The target was NAD-glutamate dehydrogenase from Actinomycetes, possibly a single domain of it.

Target sequence: MPTDRLTDRTVLAAVQARPMTGDTITAARDYLACSAPTLAELLDVPADKILALEAAGLRGVVPDDLAREITSYVADCLDIMTPAELRSAREATGLAYDGLAAAISVGARRIQRAEDGWQMINETMRDRTLALAQRAEHDVEALTTHLRALATDTQPLTVWTYRNAADLTHARAQLPPAPTAGTEDPVTALLRTALAPGYHFHIAGRAARAVGARLRYR

Starting minibinder sequence: MSEEELKEIFKILAASFESSLKPAAKYFRFLMKSDKISDEDKKKIRKKFFYYTFFYNNHGKLDDDDFDF

Computed backbone of the complex, before any changes:
């Protein structure tokens, strides 16, 4: 059974170290999911050379030109988002596949297959999902900070959230027009801009738990 | 190179995996040696090559979105 992989930074540090050795080739190929013959073809060397370097382990000194190419391959692949990273980012938003699909203009089934490892996570899906996850983290921080300031003055707070899209829409319809200048308090801002009930629920729940507030449906 | 030209390269690269990794690795090397492809575009092609290698090893099915950036 293959063991769990080290972090991407650990593998990057290994391929950047000089002199590069045969053990590093083995680690790089495992990360790149390619065979020794495939790597040899990419490097334009006989497969026996790659196998011999790997077999020699720490004593197999890799020529600098091959080492630079291997380092480049690993470094470029570090930008590829993994299915687990896509799932983590989506869950940071509280969005299900349909909600994320609407928010980033990508098909819901496409996102699901990408999380399952059956389709590529392209740059558009990666960048748009990460941007929403970052927005969600900012919203949690803003709401948490706001609630902490309120909690020091009164009894335990209640944070309201909503069961479904109809309830969220109804509550949003009761808000005054967005201010043209200045800022809005984080509770009102979240209600106005939440992408979906799951987004609001996730943010509100995280913030409520962080400050010991009660979370309730309105 | 244009986005449409680069996407066509992605399609040809993916198709090169049809019977084995060897034709795909050869086409990939041809692309990496080209002086008509910018270093930035070569980086994008490298990412696609290793991503398609994963799907080849798992017999995954590609669709039109897998040829986007």
């Amino acid at each position: 059974m293959p063991t769990d992989r080290l972090t991407d930074r650990t593998v990057l540090a290994a391929v950047q170290a000089r002199p590069m050795t045969g053990d590093t080739i083995t680690a790089a190929r495992d990360y790149l999911a390619c065979s020794a013959p495939t790597l040899a073809e990419l490097l334009d060397v006989p497969a026996d050379k790659i196998l011999a370097l790997e077999a020699a382990g720490l004593r197999g000194v890799v020529p600098d030109d091959l080492a630079r190419e291997i380092t480049s391959y690993v470094a470029d692949c570090l930008d590829i988002m993994t299915p687990a990273e896509l799932r983590s980012a989506r869950e940071a938003t509280g969005l299900a596949y349909d909600g994320l699909a609407a928010a980033i203009s990508v098909g819901a089934r496409r996102i699901q297959r990408a999380e399952d490892g059956w389709q590529m996570i392209n740059e558009t899906m990666r960048d748009r999902t990460l941007a929403l996850a970052q927005r969600a983290e900012h919203d949690v921080e803003a709401l948490t900070t706001h609630l902490r300031a309120l909690a020091t003055d009164t009894q335990p707070l209640t944070v309201w959230t909503y069961r479904n899209a109809a309830d969220l829409t109804h509550a949003r319809a009761q808000l005054p027009p967005a201010p043209t200048a200045g800022t809005e308090d984080p509770v009102t801002a979240l209600l106005r801009t939440a992408l979906a009930p799951g987004y609001h629920f996730h943010i509100a729940g995280r913030a409520a738990r962080a400050v010991g507030a009660r979370l309730r449906y309105r | 190179m244009s986005e449409e030209e680069l996407k066509e390269i992605f399609k040809i690269l993916a198709a090169s995996f049809e019977s084995s990794l060897k034709p795909a690795a050869k086409y990939f090397r041809f692309l990496m040696k080209s002086d008509k492809i910018s270093d930035e575009d070569k980086k994008k092609i490298r990412k696609k090559f290793f991503y398609y290698t994963f799907f080849y090893n798992n017999h995954g099915k590609l669709d039109d979105d897998d040829f986007d950036f």

All structures and binding outcomes described here were computed, not measured.

The first trial introduced K47Q into the binder's third helix. Lys47 had no assignable contacts, because the starting design could not be placed reliably on the target. The variant's predicted binding outperformed that of the starting design, making it the current lead. Gln47 hydrogen-bonded to the backbone of target Asp76 and lay against Asp76 and Ile80. The shorter, neutral amide probably fitted this partly nonpolar site better than lysine.

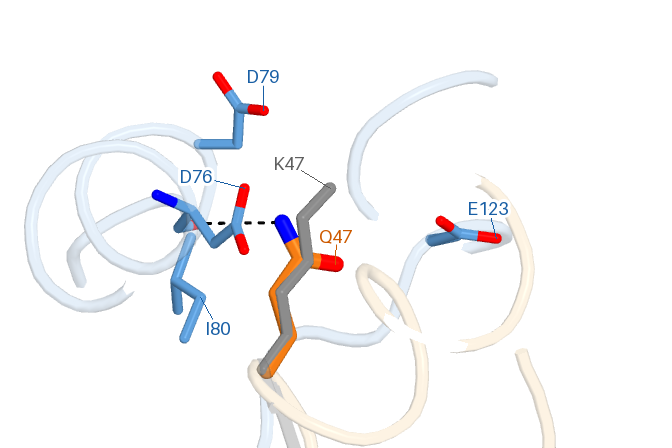
K47Q near target Asp76, Asp79 and Ile80, with the old side chain in gray, the new one in orange and target residues in blue. Here and below, any dashes link polar atoms that lie close in one sampled model; the text goes by what most predictions agree on, which may be fewer bonds.

Trial 2 tested N57E in the third helix, where Asn57 hydrogen-bonded to the backbone of target Ala33. The computed binding call was a loss, and the mutation was dropped. The variant had no dependable placement. Glutamate lacks asparagine's side-chain hydrogen-bond donor, which this design may have needed.

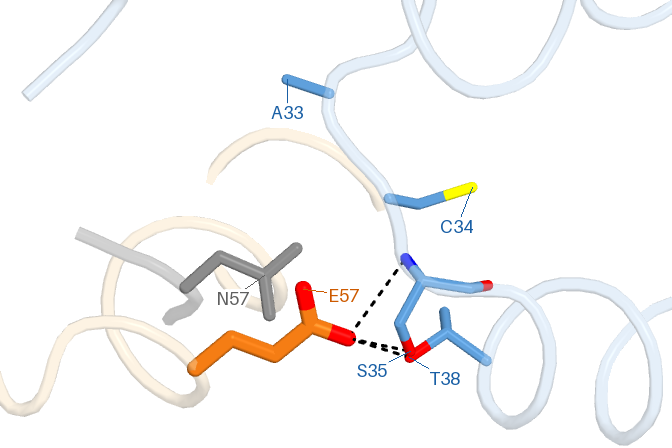
N57E near target Ala33, Ser35 and Thr38.

Trial 3 combined K26E/Q47K/F69L. Lys26, in the second helix, rested against target Glu41, Gln47 engaged target Asp76 and Ile80, and the terminal Phe69 hydrogen-bonded through its backbone to target Asn122. For this variant, binding was expected to decrease sharply relative to the current lead, which was retained. Its position on the target was uncertain. Reversing K47Q and putting an acid near Glu41 were both plausible causes.

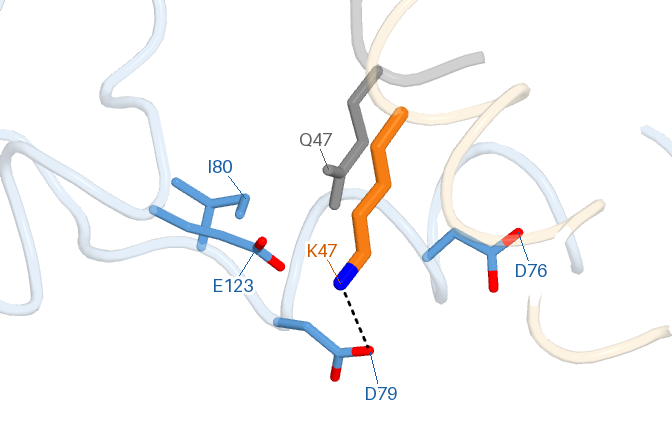
Q47K near target Asp76, Asp79 and Ile80.

Trial 4 tested F69V alone, at the residue whose backbone bonded to target Asn122. The prediction was a better binder, and F69V was carried forward. Val69 kept the same hydrogen bond, suggesting that the aromatic ring was dispensable, but the contacts did not explain the gain.

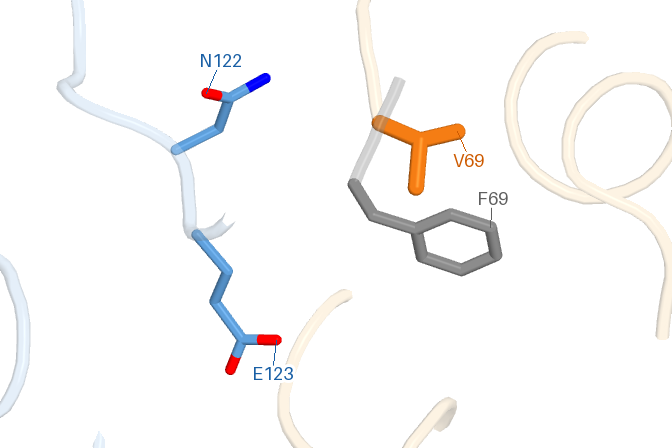
F69V near target Asn122 and Glu123.

Trial 5 introduced F50H/Y51H/L62P. In the third helix, Phe50 sat among target Leu32, Cys34, Leu42, Tyr73 and Cys77, while Tyr51 lay against target Gln119 and Met120 and hydrogen-bonded to the backbone of Trp118 and Met120. Leu62, in the C-terminal loop, had no persistent contact. With these mutations in place, the binder was predicted to outperform the current lead, and replaced it.

His50 stayed against Leu32 and Cys77, His51 kept the Gln119 and Met120 contacts, including the Met120 backbone bond, and Pro62 remained unengaged. Binder Leu21 gained contact with target Glu41, and binder Arg46 with target Ser72 and Asp76. The binder's Lys33 lost its salt bridge to target Asp44, and its Asn57 lost the bond to Ala33. Smaller, polar rings may have let the helix settle differently, although no mutation could be credited individually.

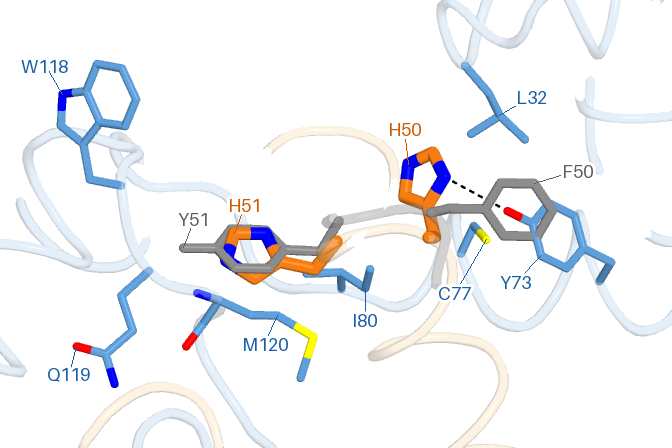
F50H/Y51H near target Leu32, Tyr73, Cys77, Gln119 and Met120.

Trial 6 tested D68T in the C-terminal loop, where Asp68 formed a salt bridge with target Arg110. The variant's modelled binding paralleled that of the current lead, so it was not adopted. Thr68 hydrogen-bonded to target Arg110 and Asn122, which apparently compensated for the lost charge pair.

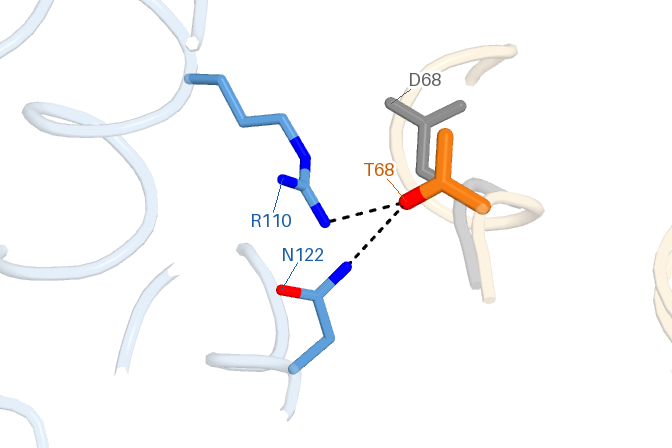
D68T near target Arg110 and Asn122.

Trial 7 combined S16N/T53S/D68T. Ser16, in the first helix, had no lasting contact, Thr53, in the third, only grazed target Thr38, and Asp68 paired with target Arg110. The predicted binding call was a large loss, and the set was discarded. No reliable complex emerged. Because D68T alone had been neutral, the other mutations or the combination were probably responsible, perhaps because asparagine and serine can weaken helices.

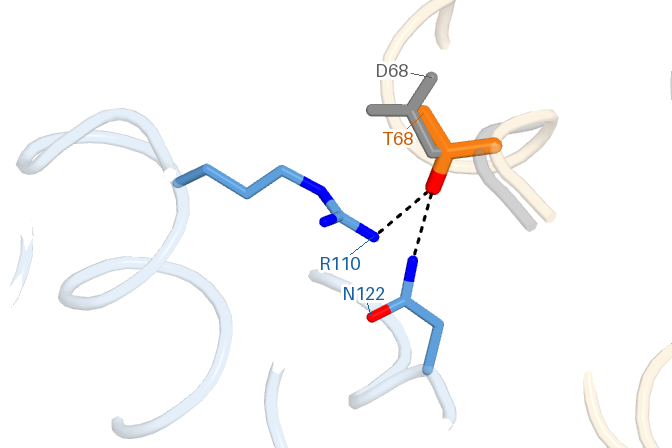
D68T near target Arg110 and Asn122.

Trial 8 tested S34N at a binder loop position with no stable target contact. Binding was expected to fall far below that of the current lead, and serine was kept. Asn34 was also unengaged, but binder Arg46 lost contact with target Ser72, and binder Gln47 with target Met120. The loop might therefore have helped to position the third helix.

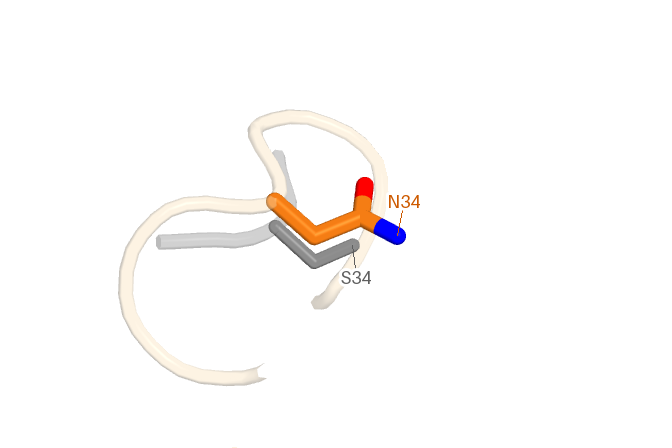
S34N, with no target residue close enough to be drawn.

Trial 9 introduced K44N/H51N/F55L, all in the third helix. Lys44 brushed target Glu123, His51 engaged target Gln119 and Met120, and Phe55 lightly touched target Arg113 and Trp118. The prediction was a much worse binder, and none was kept. The binding mode became unresolved. Losing the ring at 51, the best-connected of these positions, was a likely but unisolated cause.

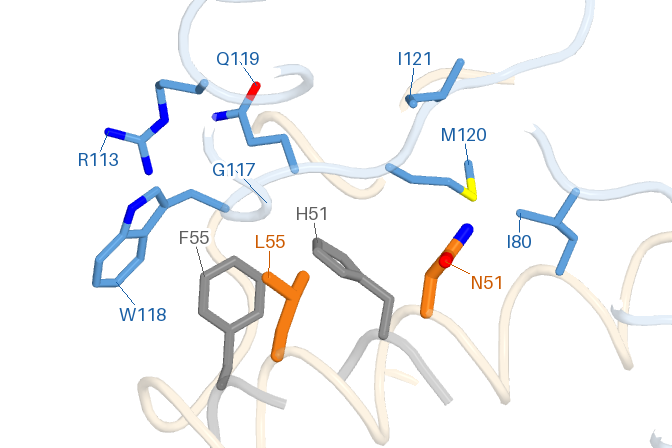
H51N/F55L near target Arg113, Trp118, Gln119 and Met120.

Trial 10 tested H51E alone, replacing the ring that lay against target Gln119 and Met120 and bonded to the Met120 backbone. With H51E in place, the binder was predicted to underperform the current lead by a wide margin, so histidine stayed. The variant could not be positioned with confidence. A carboxylate probably could not reproduce the flat surface and hydrogen-bond donor offered by histidine or, earlier, tyrosine.

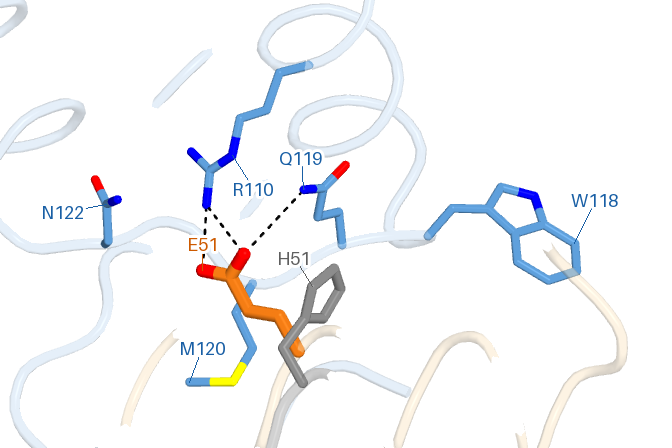
H51E near target Trp118, Gln119 and Met120.

Trial 11 tested K48L in the third helix, where Lys48 leaned on target Met120. The variant's predicted binding fell well short of the current lead's, and it was set aside. Its placement was unreliable. Leucine would ordinarily suit a methionine neighbor, so this contact did not explain the result, although lysine's reach or charge may have mattered.

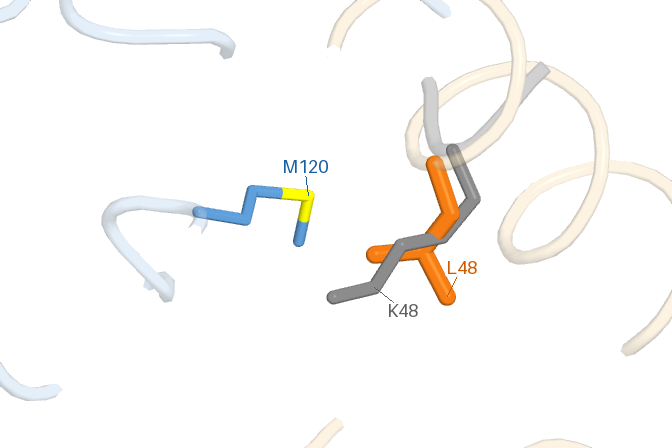
K48L near target Met120.

Trial 12 tested K43R in the third helix. Lys43 lay against target Asp76 and Asp79 and formed a salt bridge with the latter. The computed binding call was a loss, and lysine was retained. Arg43 kept that bridge and added one to target Glu123, but lay less snugly against Asp79 and approached target Arg126. Repulsion from that arginine may have outweighed the added pairing.

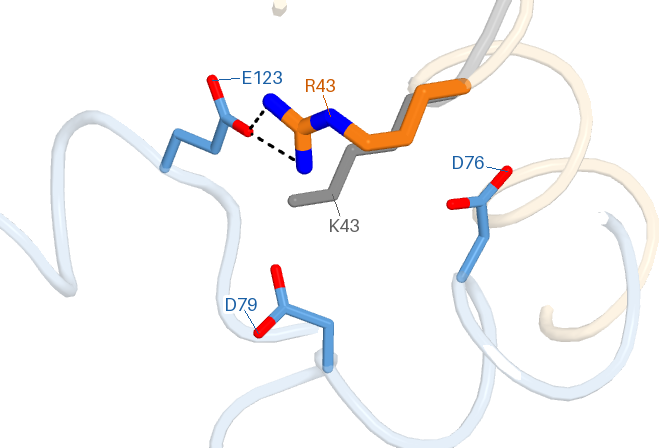
K43R near target Asp76, Asp79 and Glu123.

Trial 13 combined L21Q/R29N/Q47I. In the second helix, Leu21 touched target Thr38 and Glu41, while Arg29 bonded to the target's Glu41 backbone, lay against Leu42 and paired with Asp44. Gln47 bonded to the target's Asp76 backbone and touched Ile80 and Met120. Binding was expected to decrease steeply relative to the current lead, which stood. No trustworthy arrangement was obtained. Asparagine lacks arginine's reach and charge, and isoleucine's side chain cannot hydrogen-bond, so several anchors were probably lost together.

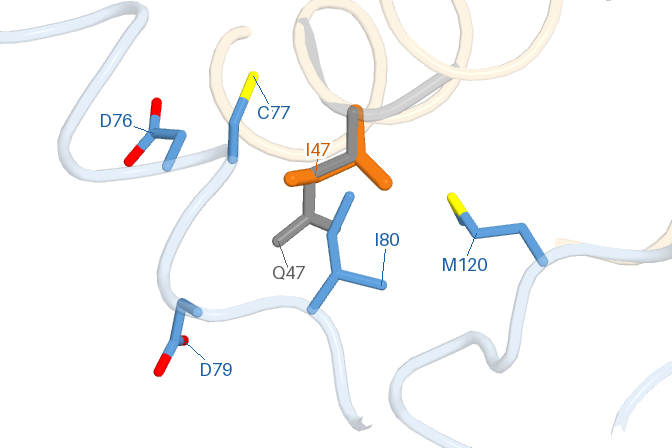
Q47I near target Asp76, Ile80 and Met120, with the variant superimposed on the earlier design's pose.

Trial 14 introduced T53S/N57E/D63P. Thr53 grazed target Thr38, Asn57 no longer had a consistent partner, and Asp63, in the C-terminal loop, formed a salt bridge with target Arg109. The prediction was a much better binder, which became the current lead.

Ser53 still only skimmed Thr38, Glu57 hydrogen-bonded to target Ser35 and Thr38, and Pro63 made no sustained contact. Binder Phe54 shifted from target Trp118 to Ala33, and binder Asp65 left target Arg110. Binder Asp64 gained a salt bridge to target Arg113, and binder Asp68 a hydrogen bond to target Asn122. Unlike in trial 2, N57E had no Ala33 bond to sacrifice, which may explain why it was now accommodated. Proline may also have stiffened the loop, but the contributions were not separated.

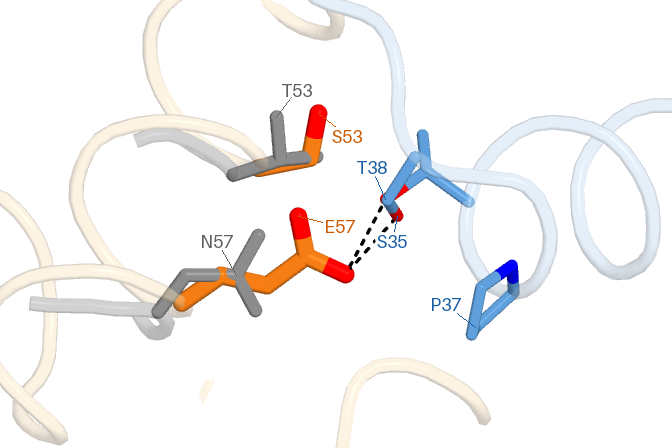
T53S/N57E near target Ser35, Pro37 and Thr38.

Trial 15 combined R29E/H51Y/D64N. Arg29 engaged target Glu41, Leu42 and Asp44, His51 engaged target Gln119 and Met120, and Asp64 paired with target Arg113 while touching and hydrogen-bonding to Trp118. With these mutations in place, the binder was predicted to fall far behind the current lead, and all were rejected. Its orientation on the target was undetermined. R29E put an acid by an acidic patch and D64N removed a charge pair, both likelier causes than a tyrosine that earlier leads had tolerated.

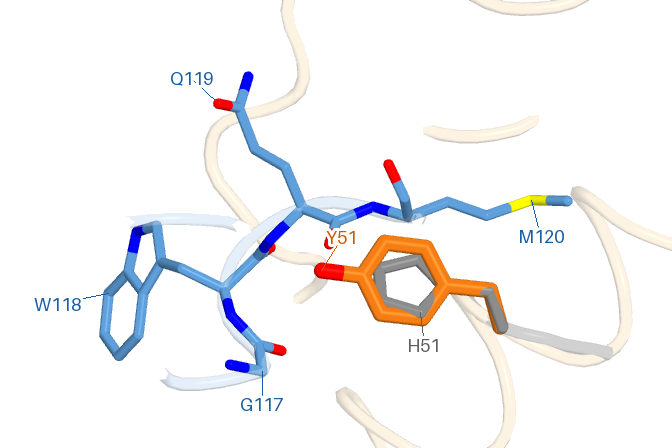
H51Y near target Trp118, Gln119 and Met120, with the variant superimposed on the earlier design's pose.

Trial 16 introduced P23A/F55Q/V69L. Pro23, in the second helix, had no regular contact, Phe55 rested on target Trp118, and Val69 brushed target Asn122. The variant's modelled binding roughly matched that of the current lead, which was kept. Ala23 and Leu69 were as peripheral as their predecessors, while Gln55 hydrogen-bonded to the Trp118 backbone, possibly offsetting the lost aromatic contact.

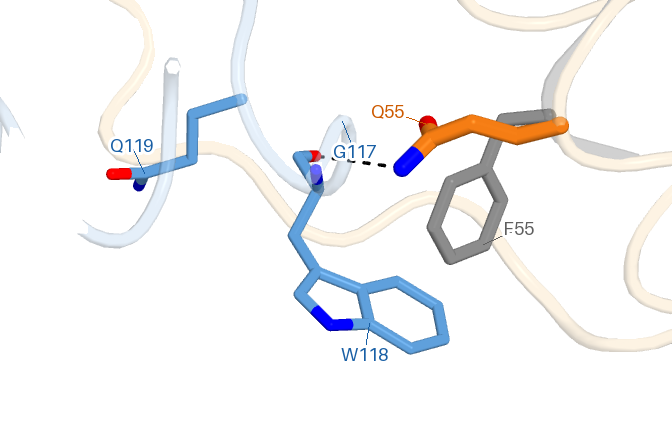
F55Q near target Gly117, Trp118 and Gln119.

The best design overall came from trial 14 and carried K47Q/F50H/Y51H/T53S/N57E/L62P/D63P/F69V. Its interface was confidently modelled, and its predicted binding far exceeded that of the starting design.

Final sequence: MSEEELKEIFKILAASFESSLKPAAKYFRFLMKSDKISDEDKKKIRQKFHHYSFFYENHGKPPDDDFDV

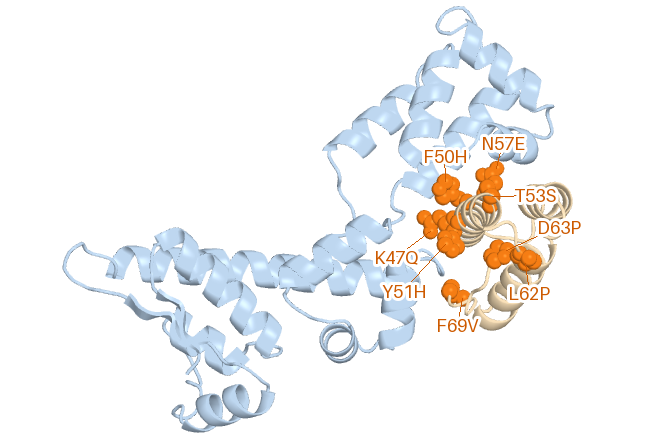
The final complex, with the target in pale blue, the binder in pale orange and side chains that differ from the start as orange spheres.

The predictions favored an interface centered on the binder's third helix. This placed an amide at 47 against target Asp76 and Ile80, a hydrogen-bonding ring at 51 against target Gln119 and Met120, and lysines at 43 and 48 beside target Asp79 and Met120, respectively. The best design also set His50 among target Leu32, Tyr73 and Cys77, and Glu57 by the hydroxyls of target Ser35 and Thr38, although both arrived with other mutations and Glu57 depended on context.

Charges were complementary on either flank. Binder Lys22, Arg29 and Arg46 paired with target Glu41, Asp44 and Asp76, respectively, while binder Asp64 met target Arg113, and binder Asp66 and Asp68 met target Arg110. Positions 23, 55, 68 and 69 appeared to allow some variation. The predictions argued against glutamate at 51, leucine at 48, arginine at 43, lysine at 47 and asparagine at the non-contacting position 34, and less directly against acids facing target Glu41 and Asp44.